The surface covered by the binder is a mostly helical face, bordered by a strand and a short loop, on a Sphingomonas toxin of the RelE/ParE family (type II toxin-antitoxin system). The binder is a 114-residue nanobody, and both chains are numbered sequentially, without an antibody numbering scheme. All structures are predicted, and every binding outcome is computed from them rather than measured.

Target sequence: MAIVSWSIAASVELQAIIDFIDLSDSPAADRLGRRLAAAARSLDTFPNRGCEIAPGIRQLSVVYPYLIRYRVAGDRFEILSVRHGARDEDG

Starting nanobody: QVQLQESGGGLVQAGGSLRLSCAASGSFSRRSAMGWYRQAPGKQREFVAISYIVQDYYAGSVKGRFTISRDNAKNTVYLQMNSLEPEDTAVYYCNVRKAGQDYWGQGTQVTVSA

Backbone model:
């Protein structure tokens, strides 16, 4: 089946997002962490859920307002980044 | 405040196995990154393994031999160490990262004899 892995950079980014929310709302941090992890995991079944934004690079936006970027190489998917979409809206 | 208590260290012959445990208490959450570092005499403390929310990572020198795991119900992280080599001899430290800060245990000695 498809293999989904996380780059260290993406894991650190997710951890930082969750840690920040955890300062004020621990239940929300937990729910967000689970939703983002589940969205990434869904790529093993639905590899084309995200939009292609560059050759071999797709972006998954199903957990508003967060954007998950991932690389596709055959049946392997590497999560490259997790970022808050408001930065992209300004940019 | 996070308090860490390590256990499971000891003396083992090369090729043997040990399982380290680290129980976390205090201001701890299952969302915190937890890991293991080690320090051999005369060397700097080095990374061994870390468990993030979504994936575990290992130092190259231990990959395939060591496995990190967590029991969130017990707030405990484990390090299963197989195929131990004399070069694995060190004091092993549990680490928890919470809110940008690192918390450390007192360490547990692992000694691997030839």
């Amino acid at each position: 089946m498809a293999i989904v892995s996380w780059s260290i950079a993406a894991s650190v980014e997710l951890q930082a997002i969750i840690d920040f929310i955890d300062l004020s709302d621990s239940p929300a941090a937990d729910r967000l962490g689970r939703r983002l992890a589940a969205a990434a995991r869904s790529l093993d079944t639905f590899p084309n859920r995200g939009c292609e934004i560059a050759p071999g690079i797709r972006q998954l936006s199903v957990v508003y307002p967060y954007l998950i970027r991932y690389r596709v190489a055959g049946d392997r998917f590497e999560i490259l980044s997790v970022r808050h979409g408001a930065r992209d809206e300004d940019g | 405040q996070v308090q860490l208590q390590e256990s499971g260290g000891g003396l083992v012959q090369a090729g043997g196995s040990l399982r380290l445990s680290c129980a976390a208490s205090g201001s701890f959450s299952r969302r915190s990154a937890m890991g293991w570092y080690r320090q051999a005499p005369g060397k700097q403390r080095e990374f061994v393994a870390i468990s993030y929310i979504v994936q575990d990572y290992y130092a190259g020198s231990v990959k395939g031999r060591f496995t990190i795991s967590r029991d969130n119900a017990k707030n405990t992280v484990y390090l299963q160490m197989n195929s131990l080599e004399p070069e694995d001899t060190a004091v092993y430290y549990c680490n928890v990262r919470k809110a940008g800060q690192d918390y450390w245990g007192q360490g547990t000695q692992v000694t691997v004899s030839a």

At the start, Arg31 in the binder's CDR1 forms salt bridges with target Asp22 and Asp30. In CDR2, Tyr52, Ile53 and Val54 lie against the helical face, while Gln55 and Tyr57 hydrogen-bond to the target backbone around Trp6.

The first variant has glycine in place of Gln55, which touches target Ser5 and Trp6, and phenylalanine in place of Gly100, a CDR3 residue with no lasting contact. Predicted affinity is essentially unchanged, and the starting design is kept. Phe100 reaches target Asp19, Phe20 and Leu23, while Gly55 loses contact, so a gain may offset a loss.

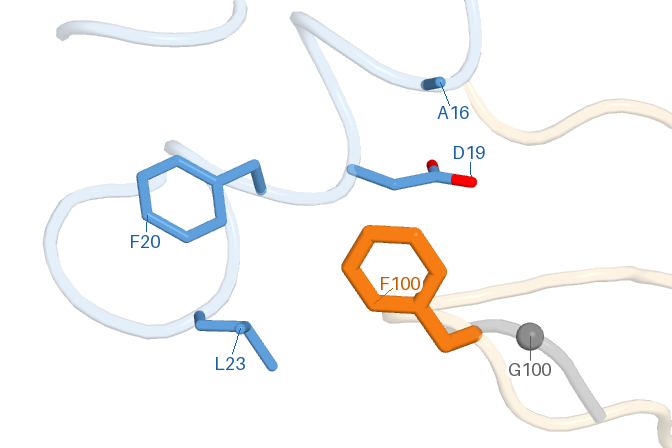
Phenylalanine in place of Gly100 near target Ala16, Asp19, Phe20 and Leu23, with the old residue gray, the new one orange and the target's residues blue. Only one of the repeated predictions is pictured each time, with dashes for its possible hydrogen bonds; the discussion ignores those that don't recur across predictions.

The second variant puts arginine in place of Ser29, which grazes target Asp22 from CDR1, and glutamine in place of Tyr57, which contacts target Trp6, Ser7, Ile8 and Ser11. Computed binding goes down, and neither mutation is kept. Arg29 meets target Asp22 and Leu23, but Gln57 retains only Ile8. Losing the tyrosine's packing and hydrogen bonds is the likely cost.

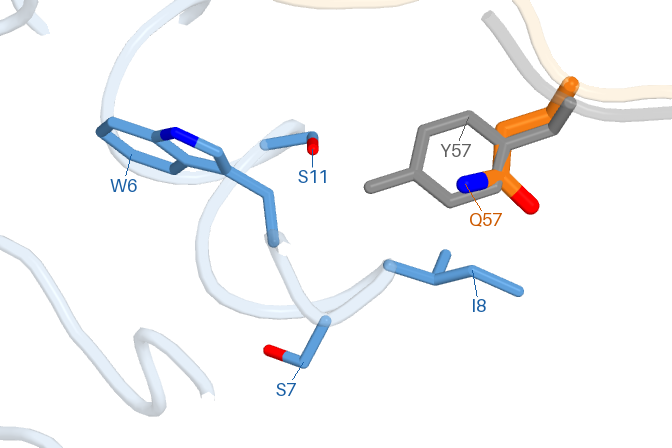
Glutamine in place of Tyr57, beside target Trp6, Ser7, Ile8 and Ser11.

Next come serine in place of Arg30, which has no stable partner, and histidine in place of Arg31, which rests on target Ile18 and pairs with Asp22 and Asp30. This variant is predicted to bind more tightly and becomes the best design so far. His31 keeps contact with all three and hydrogen-bonds to target Asp22, while binder Ala99 now reaches target Leu23. A compact polar ring may let the loops settle closer, though the two mutations' effects cannot be separated.

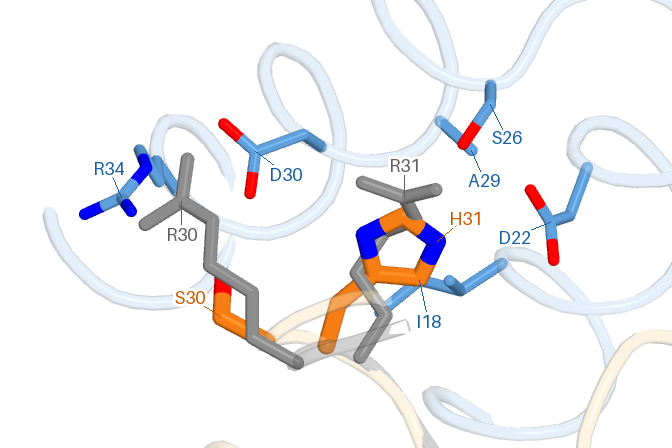
Histidine in place of Arg31 and serine in place of Arg30, near target Ile18, Asp22, Asp30 and Arg34.

On this background, phenylalanine is tried alone in place of Gly100, which only brushes target Asp19. The mutation is predicted to improve binding and is carried forward. Phe100 lies against target Ala16, Asp19, Phe20 and Leu23, and the backbones of binder residues 99 and 100 hydrogen-bond to that aspartate. The ring probably covers a hydrophobic patch and steadies CDR3.

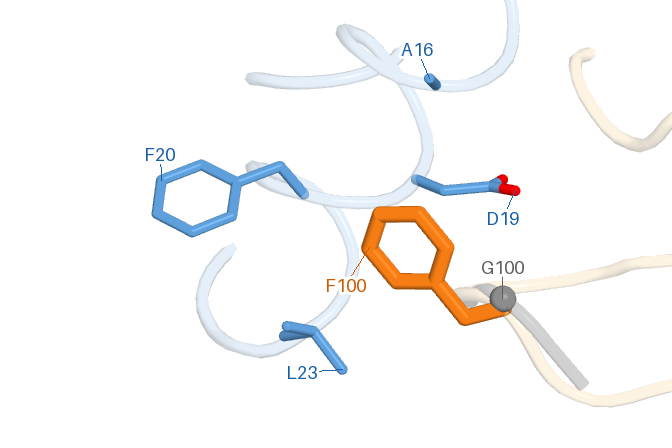
Phenylalanine in place of Gly100, with target Ala16, Asp19, Phe20 and Leu23.

Another variant has isoleucine in place of Ser30, which skims target Asp30, and methionine in place of His31, which touches target Gln15, Ile18, Asp22, Ala29 and Asp30. Predicted affinity is lower, so it is set aside. Ile30 makes only glancing contact. Met31 lies against target Ile18, Asp30 and Gly33 but lacks the hydrogen bond to Asp22, a plausible source of the loss.

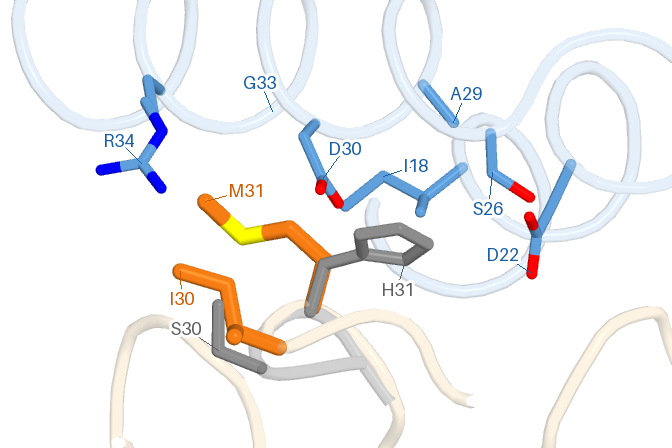
Methionine in place of His31 and isoleucine in place of Ser30, near target Ile18, Asp22, Asp30 and Arg34.

Tryptophan then goes in place of Ser30, at the fringe of target Asp30. Computed binding holds about level, and serine stays. Trp30 leans on target Arg34, which suggests that this edge position has room for bulk but gains little from it.

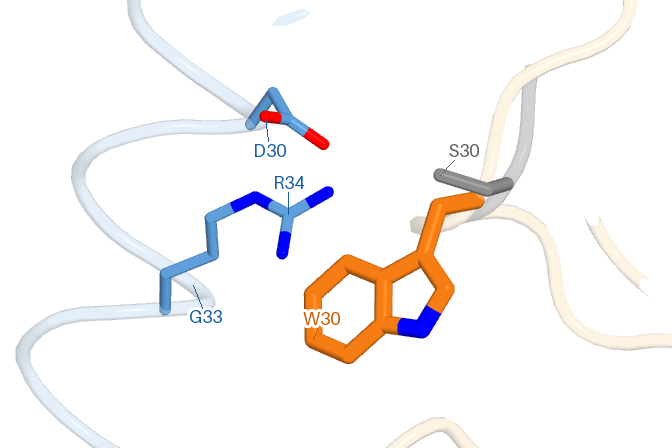
Tryptophan in place of Ser30, beside target Asp30, Gly33 and Arg34.

The next variant combines leucine in place of Val54, which sits among target Trp6, Ser11, Leu14 and Ala37, with tyrosine in place of Phe100, which covers the patch around target Phe20. It is predicted to bind far more weakly and is dropped. No reliable binding arrangement emerges, so contacts cannot explain the result. Leucine may crowd the valine's site, or the added hydroxyl may suit the patch poorly.

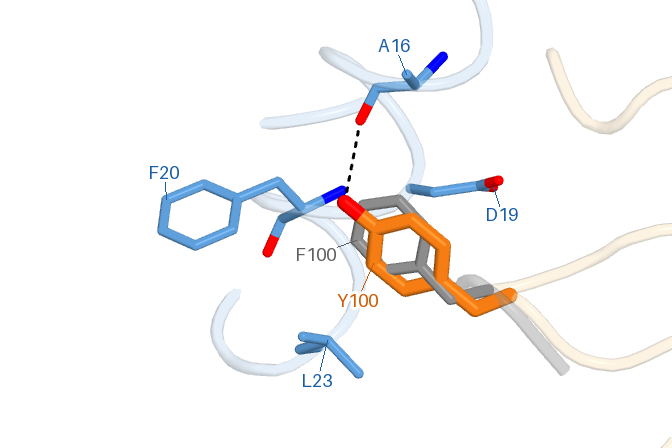
Tyrosine in place of Phe100, with target Ala16, Asp19, Phe20 and Leu23.

Aspartate in place of Ser32, a CDR1 residue in faint contact with target Gln15, is paired with glycine in place of Gln55, which hydrogen-bonds to the backbone of target Trp6. The pair is computed to be favorable and joins the best design so far. The contacts do not explain why: Asp32 sits near the like charge of target Asp22, and Gly55 has no lasting partner.

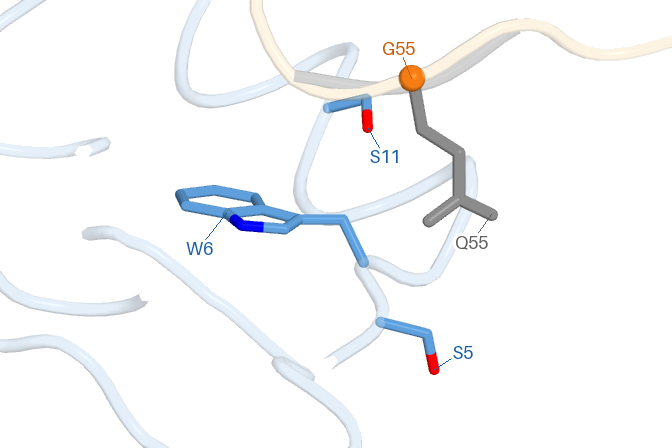
Glycine in place of Gln55, near target Ser5, Trp6 and Ser11.

Glutamine is then tried in place of Val54, a neighbor of target Trp6 and Leu14, with isoleucine in place of Phe100, a neighbor of target Phe20 and Leu23. Computed binding goes down sharply, and both are discarded. The binder cannot be placed with confidence. A polar amide in a largely nonpolar site and the loss of the flat ring are both possible causes.

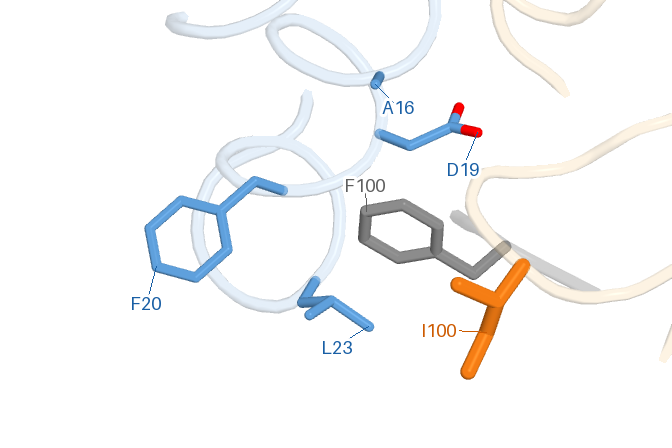
Isoleucine in place of Phe100, laid onto the earlier design's pose beside target Ala16, Asp19, Phe20 and Leu23.

A further variant has arginine in place of Tyr52, which lies across target Ser11, Val12 and Gln15, and alanine in place of Lys98, a CDR3 residue salt-bridged to target Asp22. These mutations are predicted to impair binding and are not kept. Arg52 holds only target Ser11, Ala98 merely grazes target Asp19, and binder Ile53 shifts from target Ile18 and Gly33 to Arg34. Reduced packing and the missing salt bridge may both contribute.

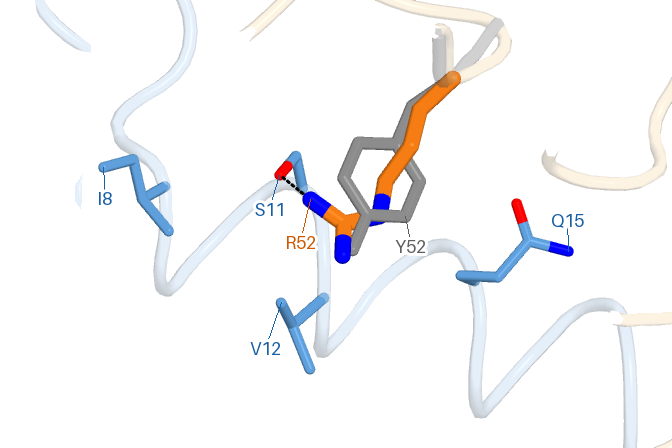
Arginine in place of Tyr52, with target Ile8, Ser11, Val12 and Gln15.

Threonine in place of Ser29, which brushes target Ser26, accompanies leucine in place of Ala99, which touches target Asp22 and Leu23 and bonds through its backbone to Asp19. Predicted affinity is much lower, and the variant is dropped. Thr29 has no stable contact. Leu99 keeps the packing but loses the backbone bond, and binder Ile53 leaves target Ile18, so the larger side chain may push the binder out of position.

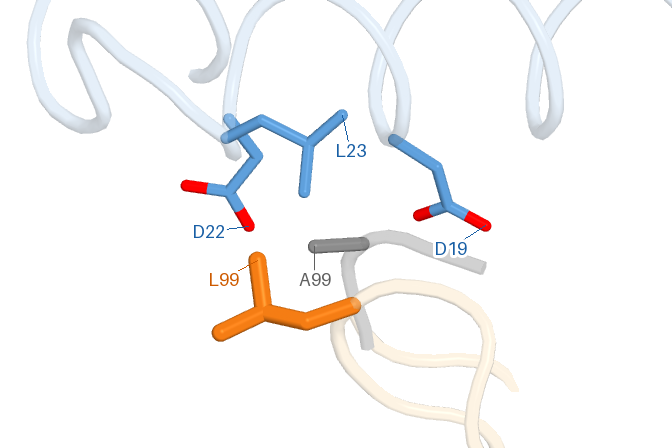
Leucine in place of Ala99, beside target Asp19, Asp22 and Leu23.

Threonine next goes in place of both Tyr52, which spans target Ser11, Val12 and Gln15, and Lys98, the partner of target Asp22. The combination is computed to be strongly unfavorable and is not retained. The modelled complex is too uncertain to read, but threonine may be too short to do either residue's job.

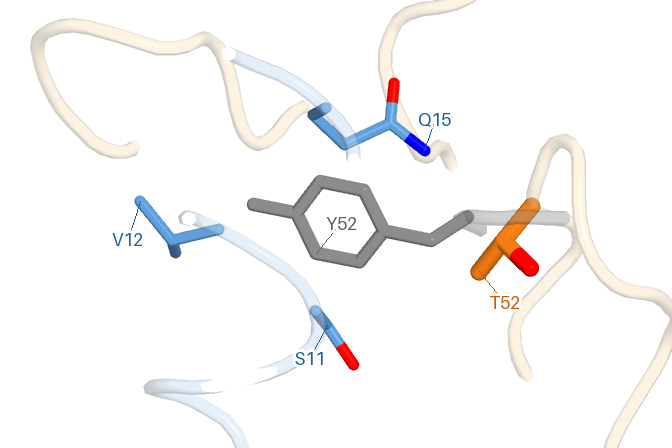
Threonine in place of Tyr52, near target Ser11, Val12 and Gln15.

Another pairing puts valine in place of Tyr52, on that same stretch of helix, and leucine in place of Phe100, on target Ala16, Asp19, Phe20 and Leu23. This variant is predicted to bind much more weakly, so both aromatic residues stay. Val52 scarcely reaches target Gln15, and Leu100 misses target Ala16 and Phe20. The smaller side chains probably leave both patches poorly covered.

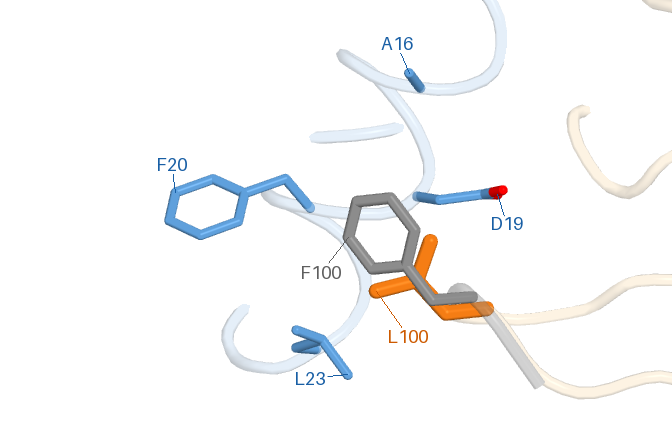
Leucine in place of Phe100, with target Ala16, Asp19, Phe20 and Leu23.

Histidine is tried alone in place of Phe100, whose ring extends from target Ala16 to Leu23. Computed binding goes down, and phenylalanine remains. His100 keeps target Asp19 and Leu23 and hydrogen-bonds to the backbone of Phe20, but loses the packing against Ala16 and Phe20. A polar bond seems a poor substitute for nonpolar contact here.

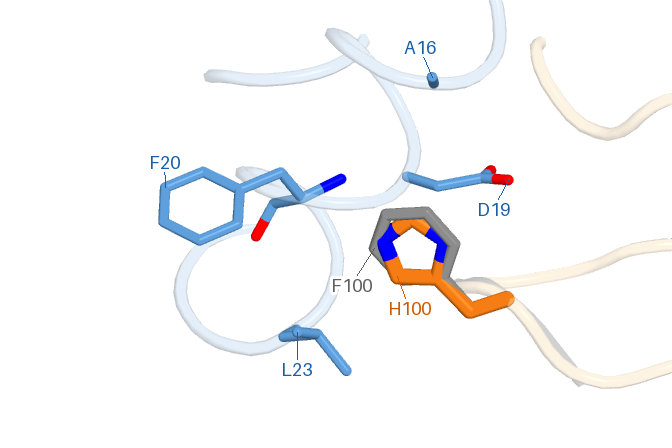
Histidine in place of Phe100, beside target Ala16, Asp19, Phe20 and Leu23.

Tryptophan follows in place of Phe100, over the same patch. Predicted affinity is lower, leaving the best design so far unchanged. Trp100 touches target Asp19, Phe20 and Leu23 but loses Ala16 and the backbone bond to Asp19, suggesting that the larger ring seats less well.

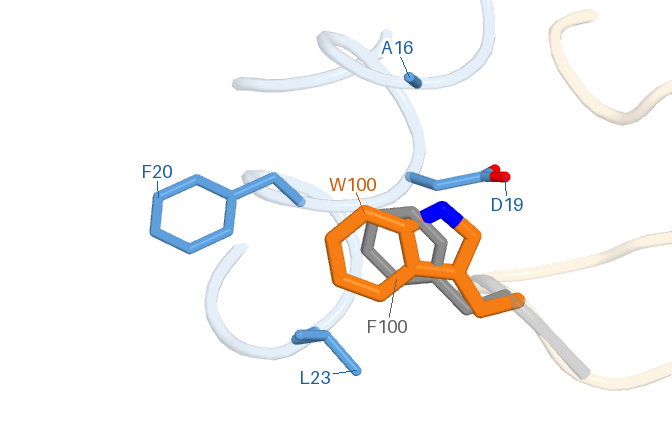
Tryptophan in place of Phe100, near target Ala16, Asp19, Phe20 and Leu23.

Phenylalanine is put in place of His31, which now rests on target Ile18 and hydrogen-bonds to Gln15, Asp22 and Asp30. The mutation is predicted to impair binding severely and is discarded. No dependable pose is found, but a ring unable to donate hydrogen bonds is probably ill suited to lie between two aspartates.

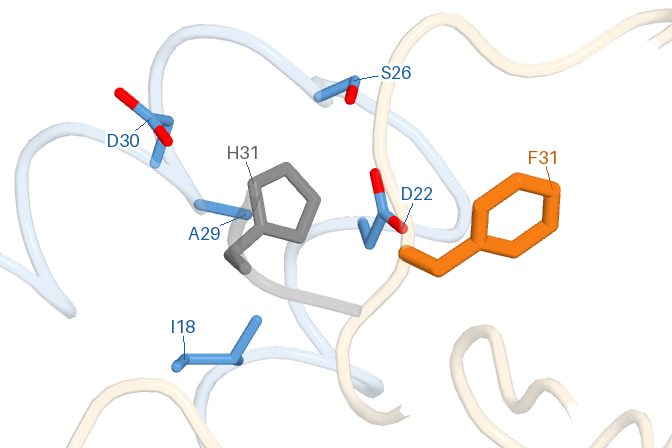
Phenylalanine in place of His31, laid onto the earlier design's pose near target Ile18, Asp22 and Asp30.

The best design overall has serine in place of Arg30, histidine in place of Arg31, aspartate in place of Ser32, glycine in place of Gln55 and phenylalanine in place of Gly100. Its interface is modelled with confidence, and its predicted affinity is far higher than that of the start.

Final nanobody: QVQLQESGGGLVQAGGSLRLSCAASGSFSSHDAMGWYRQAPGKQREFVAISYIVGDYYAGSVKGRFTISRDNAKNTVYLQMNSLEPEDTAVYYCNVRKAFQDYWGQGTQVTVSA

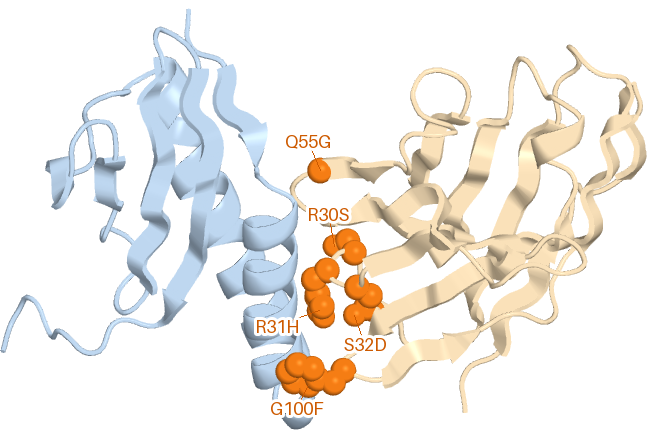
The final complex, with the target pale blue, the binder pale orange and the side chains that differ from the start as orange spheres.

The predictions favor a binder that engages this face with all three CDRs. At binder position 31 they favor histidine, a compact hydrogen-bonding ring between target Asp22 and Asp30, over nonpolar side chains, while position 30 accepts serine or tryptophan. At position 100 they favor phenylalanine across target Ala16, Phe20 and Leu23, over the more polar histidine or the larger tryptophan.

The other preferences rest on paired mutations and are less certain. In the binder, they are tyrosine at 52 along the helix, valine at 54 beside target Trp6 and Leu14, and tyrosine at 57 bonding to target Trp6 and Ser11. Lysine at 98 pairs with target Asp22, and a small alanine at 99 appears to let the backbone reach target Asp19. Binder Asp32 and Gly55 are favored together, for no evident reason. The predictions argue against replacing these tyrosines, enlarging residue 54 or 99, or giving up the hydrogen bonds to the target's aspartates.